The starting design is a helical minibinder of 90 residues, set against a DUF3630 family protein from Motiliproteus (possibly a single domain of it).

Target: MTQTSTERHPDIEIYIKQRSVEQISTWLEAEFDRLELLQQRGQTYRYQANLDGTQIPITLIDRAAKDFSSLWFDSDSTRWPQDRDCARQACQQLETEIRCIASGWNEGDEPDEWWSIKDSGEQLILWRG

Starting binder: GEEEEEVSESRFEIRKAFYEFLKKSGFTYEDARLLERLIRLYVLLKLGDDEEETIKKMRAVVEALKAKMPEEERERFEELYEEMLRRALQ

Predicted structure:
Amino acid sequence: MTQTSTERHPDIEIYIKQRSVEQISTWLEAEFDRLELLQQRGQTYRYQANLDGTQIPITLIDRAAKDFSSLWFDSDSTRWPQDRDCARQACQQLETEIRCIASGWNEGDEPDEWWSIKDSGEQLILWRG
Amino acid sequence: GEEEEEVSESRFEIRKAFYEFLKKSGFTYEDARLLERLIRLYVLLKLGDDEEETIKKMRAVVEALKAKMPEEERERFEELYEEMLRRALQ
Repeated sequence: MTQTSTERHPDIEIYIKQRSVEQISTWLEAEFDRLELLQQRGQTYRYQANLDGTQIPITLIDRAAKDFSSLWFDSDSTRWPQDRDCARQACQQLETEIRCIASGWNEGDEPDEWWSIKDSGEQLILWRG
Repeated sequence: GEEEEEVSESRFEIRKAFYEFLKKSGFTYEDARLLERLIRLYVLLKLGDDEEETIKKMRAVVEALKAKMPEEERERFEELYEEMLRRALQ
């Protein structure tokens, strides 16, 4: 399927169901040219990744929500134009449910609407966790 | 564990309060993502991350969000932020 979005978000954030820091970092090492752990404080891991000469700050919060870890790419220079694009690839590679915020501020949006992305499909859910 | 669940619940409550407030002010999807950055910084602060640097980043996001809302709503937004900050520093 060809990605045809003309809008690129300034950053990327996804939530990953029940995967360890090691599982997530192993995926990140495969996804980027280089990954360096700069700091760990408790359940927070800060990395610097390199992709095509661009440095990308990454923050992983292990178990940021019940059953989910959050992964934030503070850059518009990843391979993914938007959260949902990243979530699809993460779902494929980590073989687990990935969630990302689905709401905008457009007509009909709700603040707790999220995409739930699984190998079985993608659906909008209300996530209160 | 129990601490992670408490942070998650607090995070959801704060996100909802901010989002409802900002939605009434007519914010864009990009502004909603700025709010998520603020919430993320709140979680980092609550978890004991670099307090001074994190608060500095939070202030920058708060000012960016305030600049996009009507002037009469800015003080109410600031009050909400101060309460969030107080909870994080308890």

The binder leans mostly on its first two helices. Helix 1 runs past the target's R63, A65, Y15, P111 and R128, while helix 2 crosses strand residues E13, T44, I61, W72 and I101. The binder's Y19, F27 and A32 gather around the target's W105, and salt bridges are scattered along the interface. Every structure and binding effect here is computed, and none is measured.

## Trial 1: F12M

The first substitution is F to M at position 12, in helix 1, where the ring rests against the target's D112 and R128. The variant is predicted to keep its affinity, so the starting design stays. Methionine touches the target's G129 instead, suggesting that another sizeable nonpolar side chain can serve here.

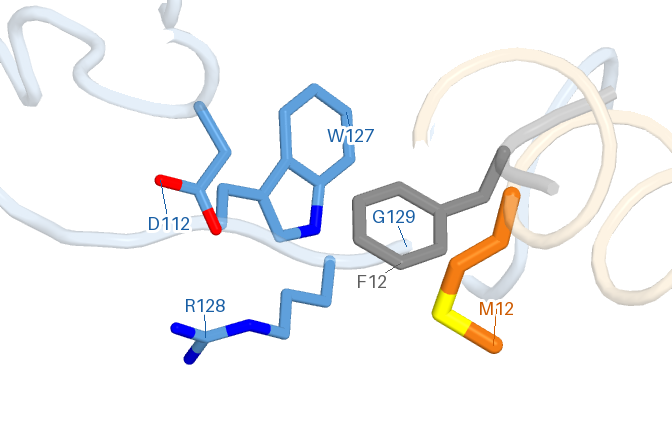
F12M beside target D112, W127, R128 and G129, with the old side chain gray, the new one orange and the target's residues blue. Only one of the repeated predictions is pictured each time, with dashes for its possible hydrogen bonds; the text goes by what most predictions agree on, which may be fewer bonds.

## Trial 2: E4V

E to V at position 4 replaces a helix 1 glutamate that forms a salt bridge with the target's R63. The computed binding call is no change, and E4 stays. Valine lies against target Q43, R63 and A64, and that packing may offset the lost charge pair.

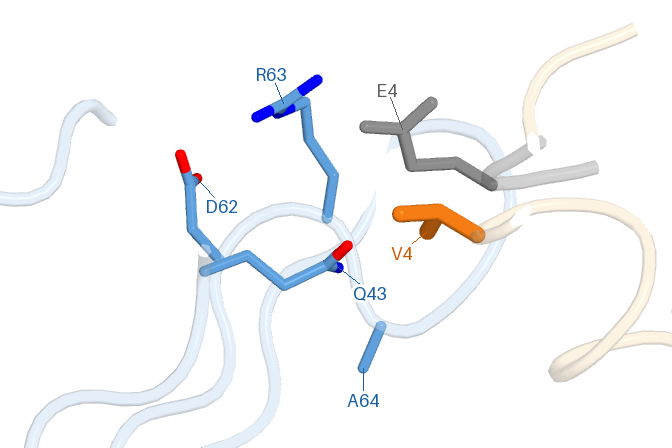
E4V with target Q43, D62, R63 and A64.

## Trial 3: E4Q

E to Q at position 4 keeps the shape of the same R63 partner but removes its charge. Binding is expected to stay level with the best design so far, which remains the start. Glutamine still rests on the target's R63. Taken with valine, this suggests the salt bridge is dispensable.

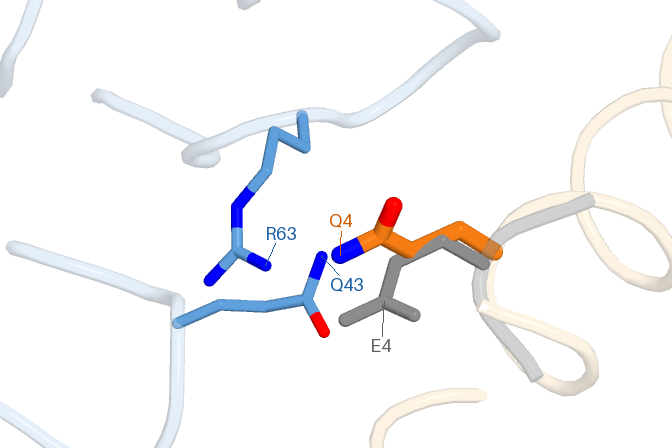
E4Q with target Q43 and R63.

## Trial 4: S8L

S to L at position 8 enlarges a helix 1 residue that sits against the target's A65. Predicted affinity is about the same, and the substitution is not kept. Leucine only grazes target A64, so its extra nonpolar surface apparently finds little to cover.

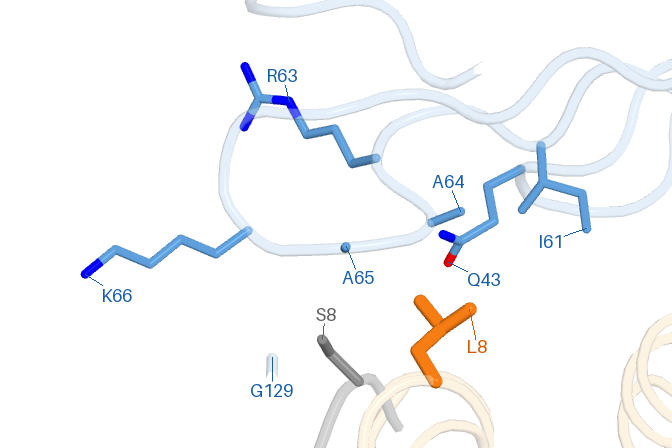
S8L with target residues including R63, A64, A65 and K66.

## Trial 5: K16R

K to R at position 16 changes a helix 1 lysine that just brushes the target's P111. The prediction is a large gain, making this the best design so far. Arginine forms a salt bridge with target D112, despite having target R128 nearby. Its broad guanidinium group probably reaches the carboxylate more readily than lysine's amine. Along the same helix, binder S8 gains a hydrogen bond to the backbone of target K66, and F12 meets target W127.

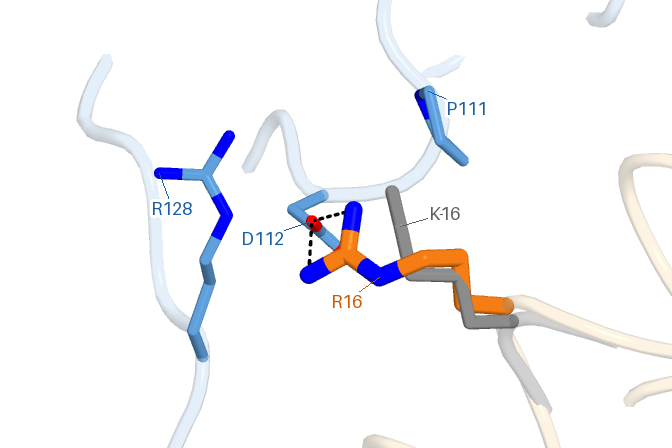
K16R with target P111, D112 and R128.

## Trial 6: K23M

K to M at position 23, in helix 1, replaces a lysine that hydrogen bonds to the backbone of target D109. Binding is expected to increase, and M23 is carried forward with R16. Methionine settles against the target's W105, as does the binder's Y29. Covering that indole with a flexible nonpolar chain seems worth more than the lost hydrogen bond.

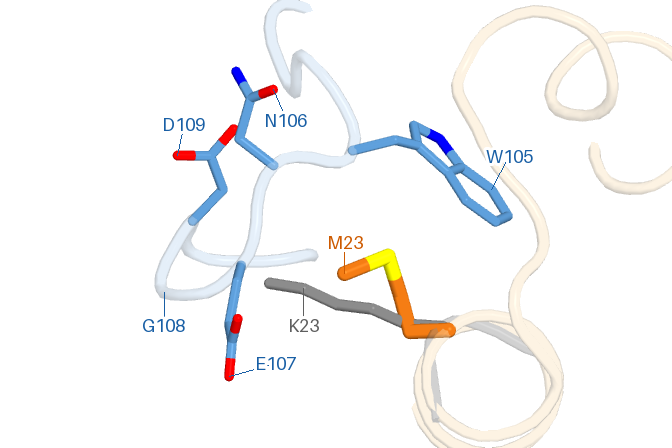
K23M with the target loop from W105 to D109.

## Trial 7: Y29I

Y to I at position 29 alters a helix 2 tyrosine that hydrogen bonds to the target's H9 and lies against H9, G104 and W105. The variant is predicted to lose much of its affinity, so Y29 stays. Isoleucine holds only the W105 contact. It likely lacks the reach, as well as the hydroxyl, needed to engage H9.

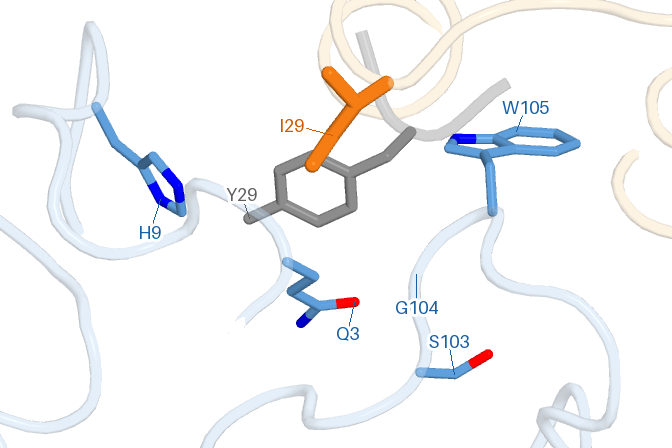
Y29I with target residues including H9, G104 and W105.

## Trial 8: R11F

R to F at position 11 swaps out a helix 1 arginine that hydrogen bonds to the target's Y15. The computed call is a large loss, and the substitution is dropped. Phenylalanine nestles against target Y15 and A65 but cannot make the hydrogen bond. The added packing appears to be a poor exchange for a flexible, charged side chain.

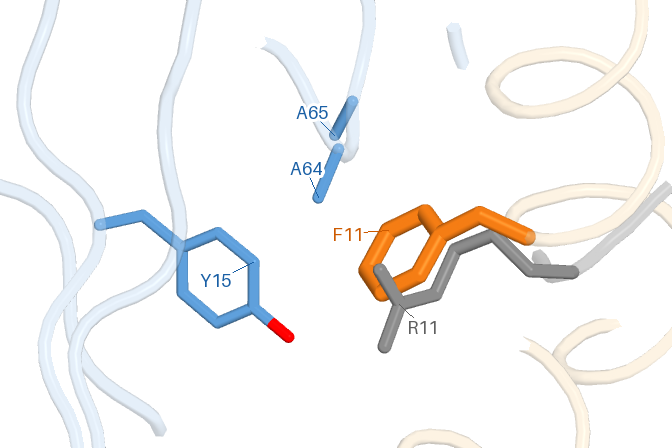
R11F with target Y15, A64 and A65.

## Trial 9: R16E

R to E at position 16 reverses the charge of the residue that pairs with target D112, touches P111 and lies near R128. Binding is expected to fall far below that of the best design so far, which keeps R16. Glutamate does pair with target R128, but the binder shifts, and S8 and F12 lose contacts. The acidic D112 is apparently the more useful partner of the two.

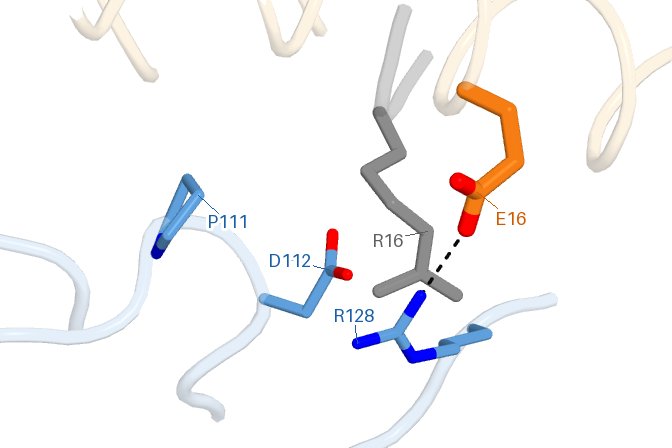
R16E with target P111, D112 and R128.

## Trial 10: L44T

L to T at position 44 changes a helix 2 leucine resting on the target's strand residues T44 and I61. Predicted affinity drops sharply, so leucine stays. The new threonine makes only glancing contact with target R46 and I61. It may suffer from placing a hydroxyl beside a nonpolar surface, or from being beta-branched, which helices tend to dislike.

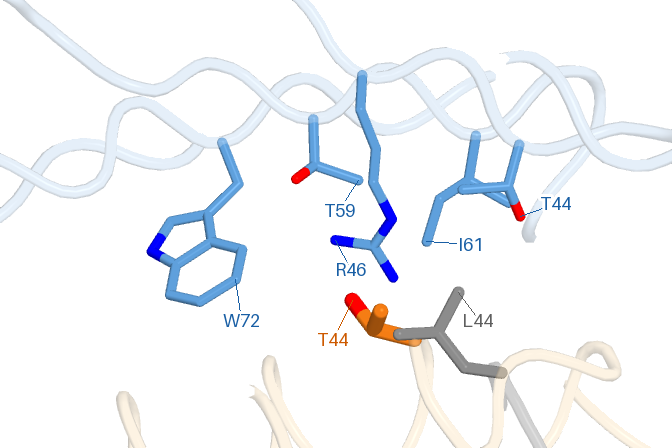
L44T with target residues including T44, R46 and I61.

## Trial 11: M23Y

M to Y at position 23 puts an aromatic ring where methionine lies against the target's W105. The prediction is a large loss, and M23 is retained. Tyrosine hardly reaches W105, and binder Y29 loses its own contact with it. A rigid ring probably cannot adapt to this spot as methionine does.

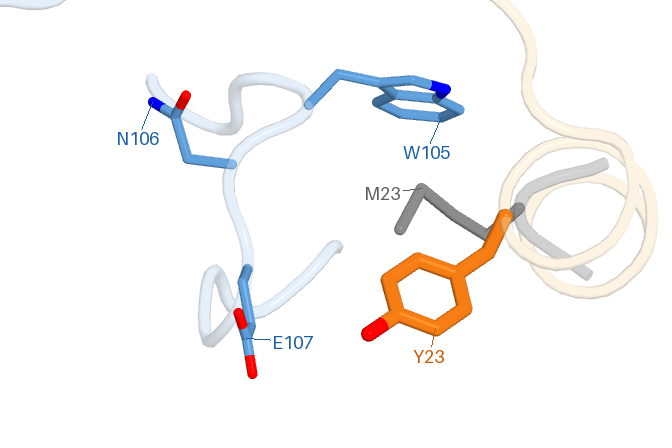
M23Y with target W105, N106 and E107.

## Trial 12: L35H

L to H at position 35, in helix 2, changes another residue that touches the target's W105. Binding is expected to decrease greatly, so the best design so far is unchanged. Histidine still meets W105, but binder Y29 no longer does. A polar ring may disturb the nonpolar cluster around the tryptophan even while staying in contact.

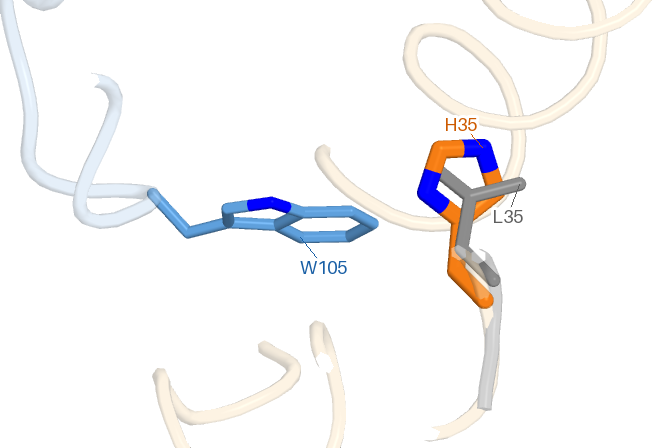
L35H with target W105.

## Trial 13: F12N

F to N at position 12 replaces a ring that, in the best design so far, sits among target A65, W114, W127, R128 and G129. The variant is predicted to bind far more weakly and is discarded. Its placement on the target is too uncertain to read contacts from. Since methionine was tolerated in the starting design, the likely requirement is nonpolar bulk, which asparagine lacks.

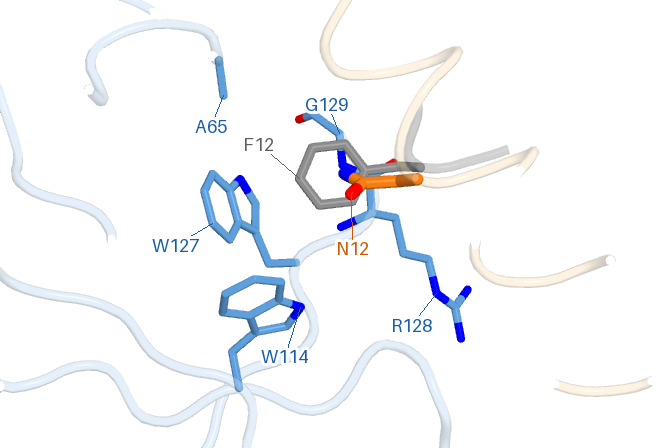
F12N with target A65, W114, W127, R128 and G129.

## Trial 14: V43W

V to W at position 43 enlarges a helix 2 residue that lightly touches the target's I61 and A64. The computed call is a large loss, and V43 stays. Tryptophan finds no consistent partner on the target, while binder S8, Y19 and Y29 each lose an interaction. The indole may be too large to fit without unsettling the rest of the interface.

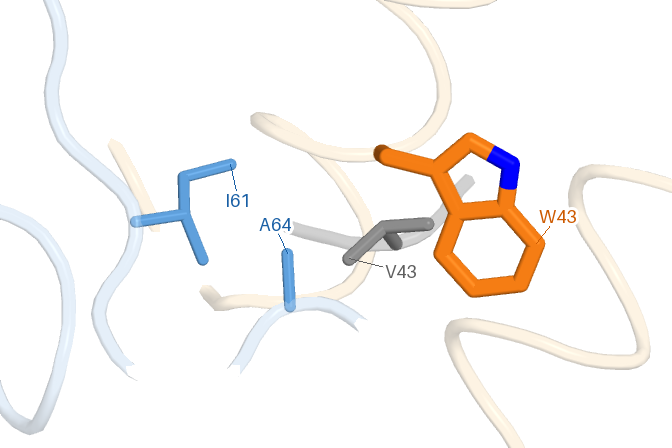
V43W with target I61 and A64.

## Trial 15: R11Y

R to Y at position 11 returns to the arginine that hydrogen bonds to the target's Y15. Binding is expected to fall well short of the best design so far, so R11 remains. Tyrosine also hydrogen bonds to Y15, which means that bond alone cannot explain the preference. With both aromatic variants faring badly, arginine's charge or flexibility is the likelier reason.

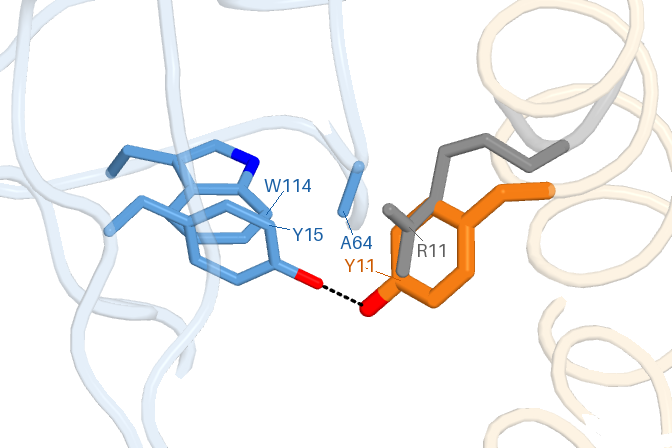
R11Y with target Y15, A64 and W114.

## Trial 16: L44A

L to A at position 44 trims the leucine that rests on target T44 and I61. The variant is predicted to gain affinity and becomes the best design so far. Alanine only skims those residues, but binder V43 now meets target A64, E4 hydrogen bonds to target Q43, and Y29 reaches target P10, although some contacts elsewhere are lost. A small side chain may let the helix settle differently. Threonine is also smaller than leucine, so alanine's nonpolar, helix-friendly character probably matters too.

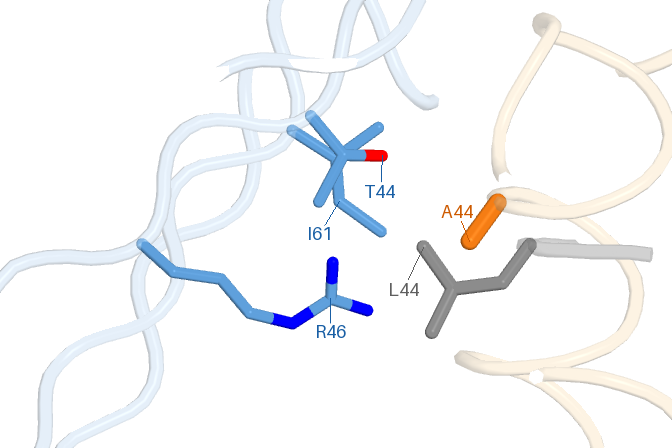
L44A with target T44, R46 and I61.

## Trial 17: D49G

D to G at position 49, in the loop after helix 2, removes an aspartate that forms a salt bridge with the target's R46. The prediction is a large loss, and D49 is kept. Glycine makes only faint contact with target R41 and T44. The missing charge pair is a plausible cause, and a looser loop could add to it.

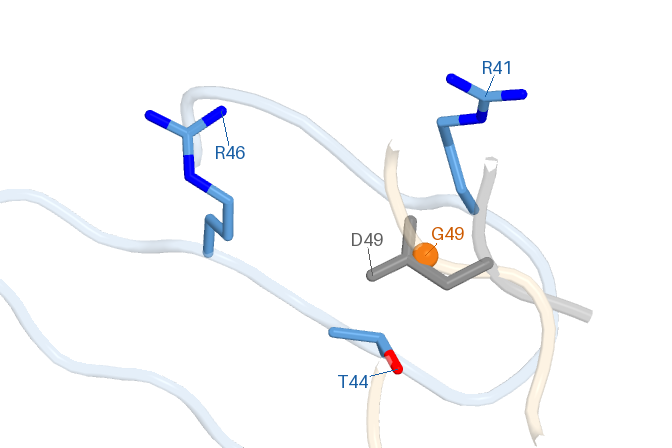
D49G with target R41, T44 and R46.

## Trial 18: E36M

E to M at position 36 replaces a helix 2 glutamate that lies against the target's I101, close to the like charge of target E13. Binding is expected to decrease sharply, so E36 stays. Methionine is only loosely in touch with either residue, and binder E4 and S8 lose contacts. These changes do not clearly explain why removing an apparent repulsion costs so much.

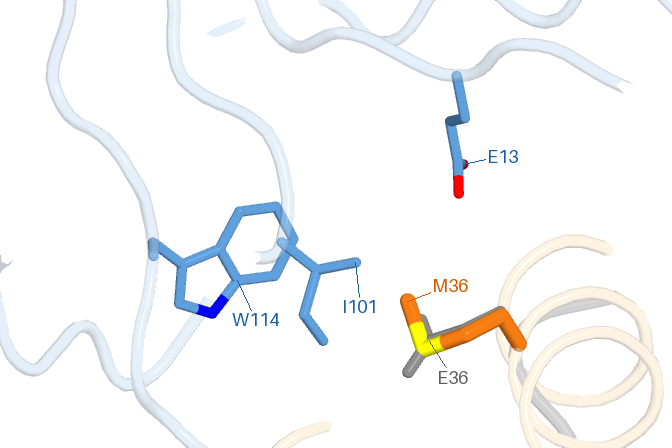
E36M with target E13, I101 and W114.

## Trial 19: R40E

R to E at position 40 reverses a helix 2 charge that pairs with the target's E13 and rests on W72. Predicted affinity is about unchanged, and the substitution is not carried forward. Glutamate touches target I61 and sits near E13, while binder R37 leaves target D74 to pair with E13. That switch may compensate for the reversal.

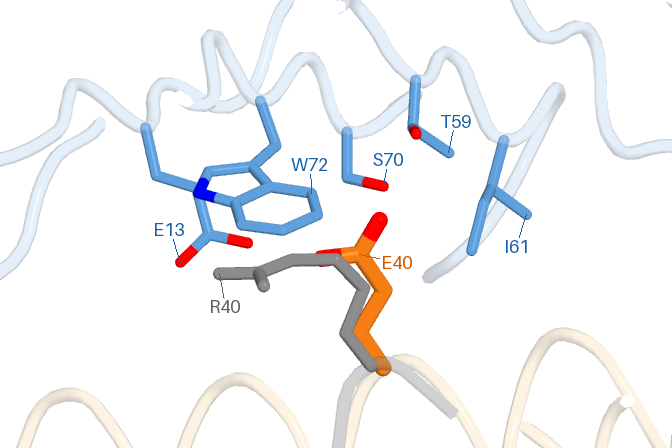
R40E with target E13, T59, I61, S70 and W72.

## The final design

The best design overall comes from trial 16 and combines K16R, K23M and L44A. It is predicted to bind far better than the start, with a confidently modelled interface.

Final binder: GEEEEEVSESRFEIRRAFYEFLMKSGFTYEDARLLERLIRLYVALKLGDDEEETIKKMRAVVEALKAKMPEEERERFEELYEEMLRRALQ

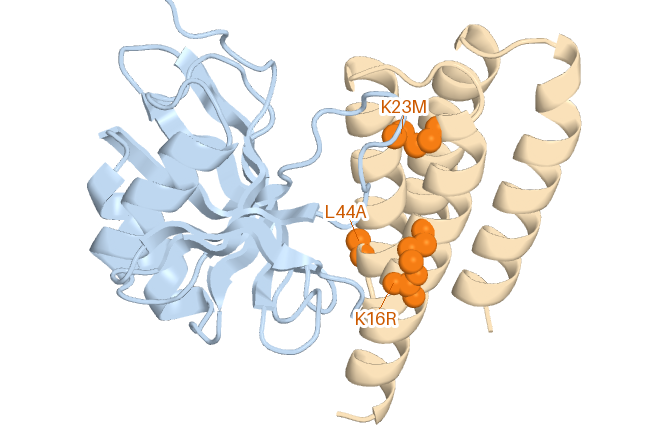
The final complex, with the target pale blue, the binder pale orange and the side chains that differ from the start as orange spheres.

In the final model, binder R15 is the one paired with target D112, and neither R16 nor M23 appears among the main contacts. Their preferences are therefore better supported than the exact interactions proposed for them.

Along binder helix 1, the predictions favor arginine at 11 near target Y15, a bulky nonpolar residue at 12 near W127 and R128, and arginine at 16 near D112. Around the target's W105, they favor nonpolar company from methionine at 23 and leucine at 35, plus a tyrosine at 29 that also reaches target H9. Over the target's strands, they favor glutamate at 36, modest side chains such as valine at 43 and alanine at 44, and aspartate at 49 facing target R46. Binder positions 4, 8 and 40 tolerate the changes tried.

The substitutions to avoid, by the same predictions, are aromatic rings at 11, 23 or 43, polar replacements at 12, 35 or 44, a negative charge at 16, and those that give up the tyrosine at 29 or the acids at 36 and 49.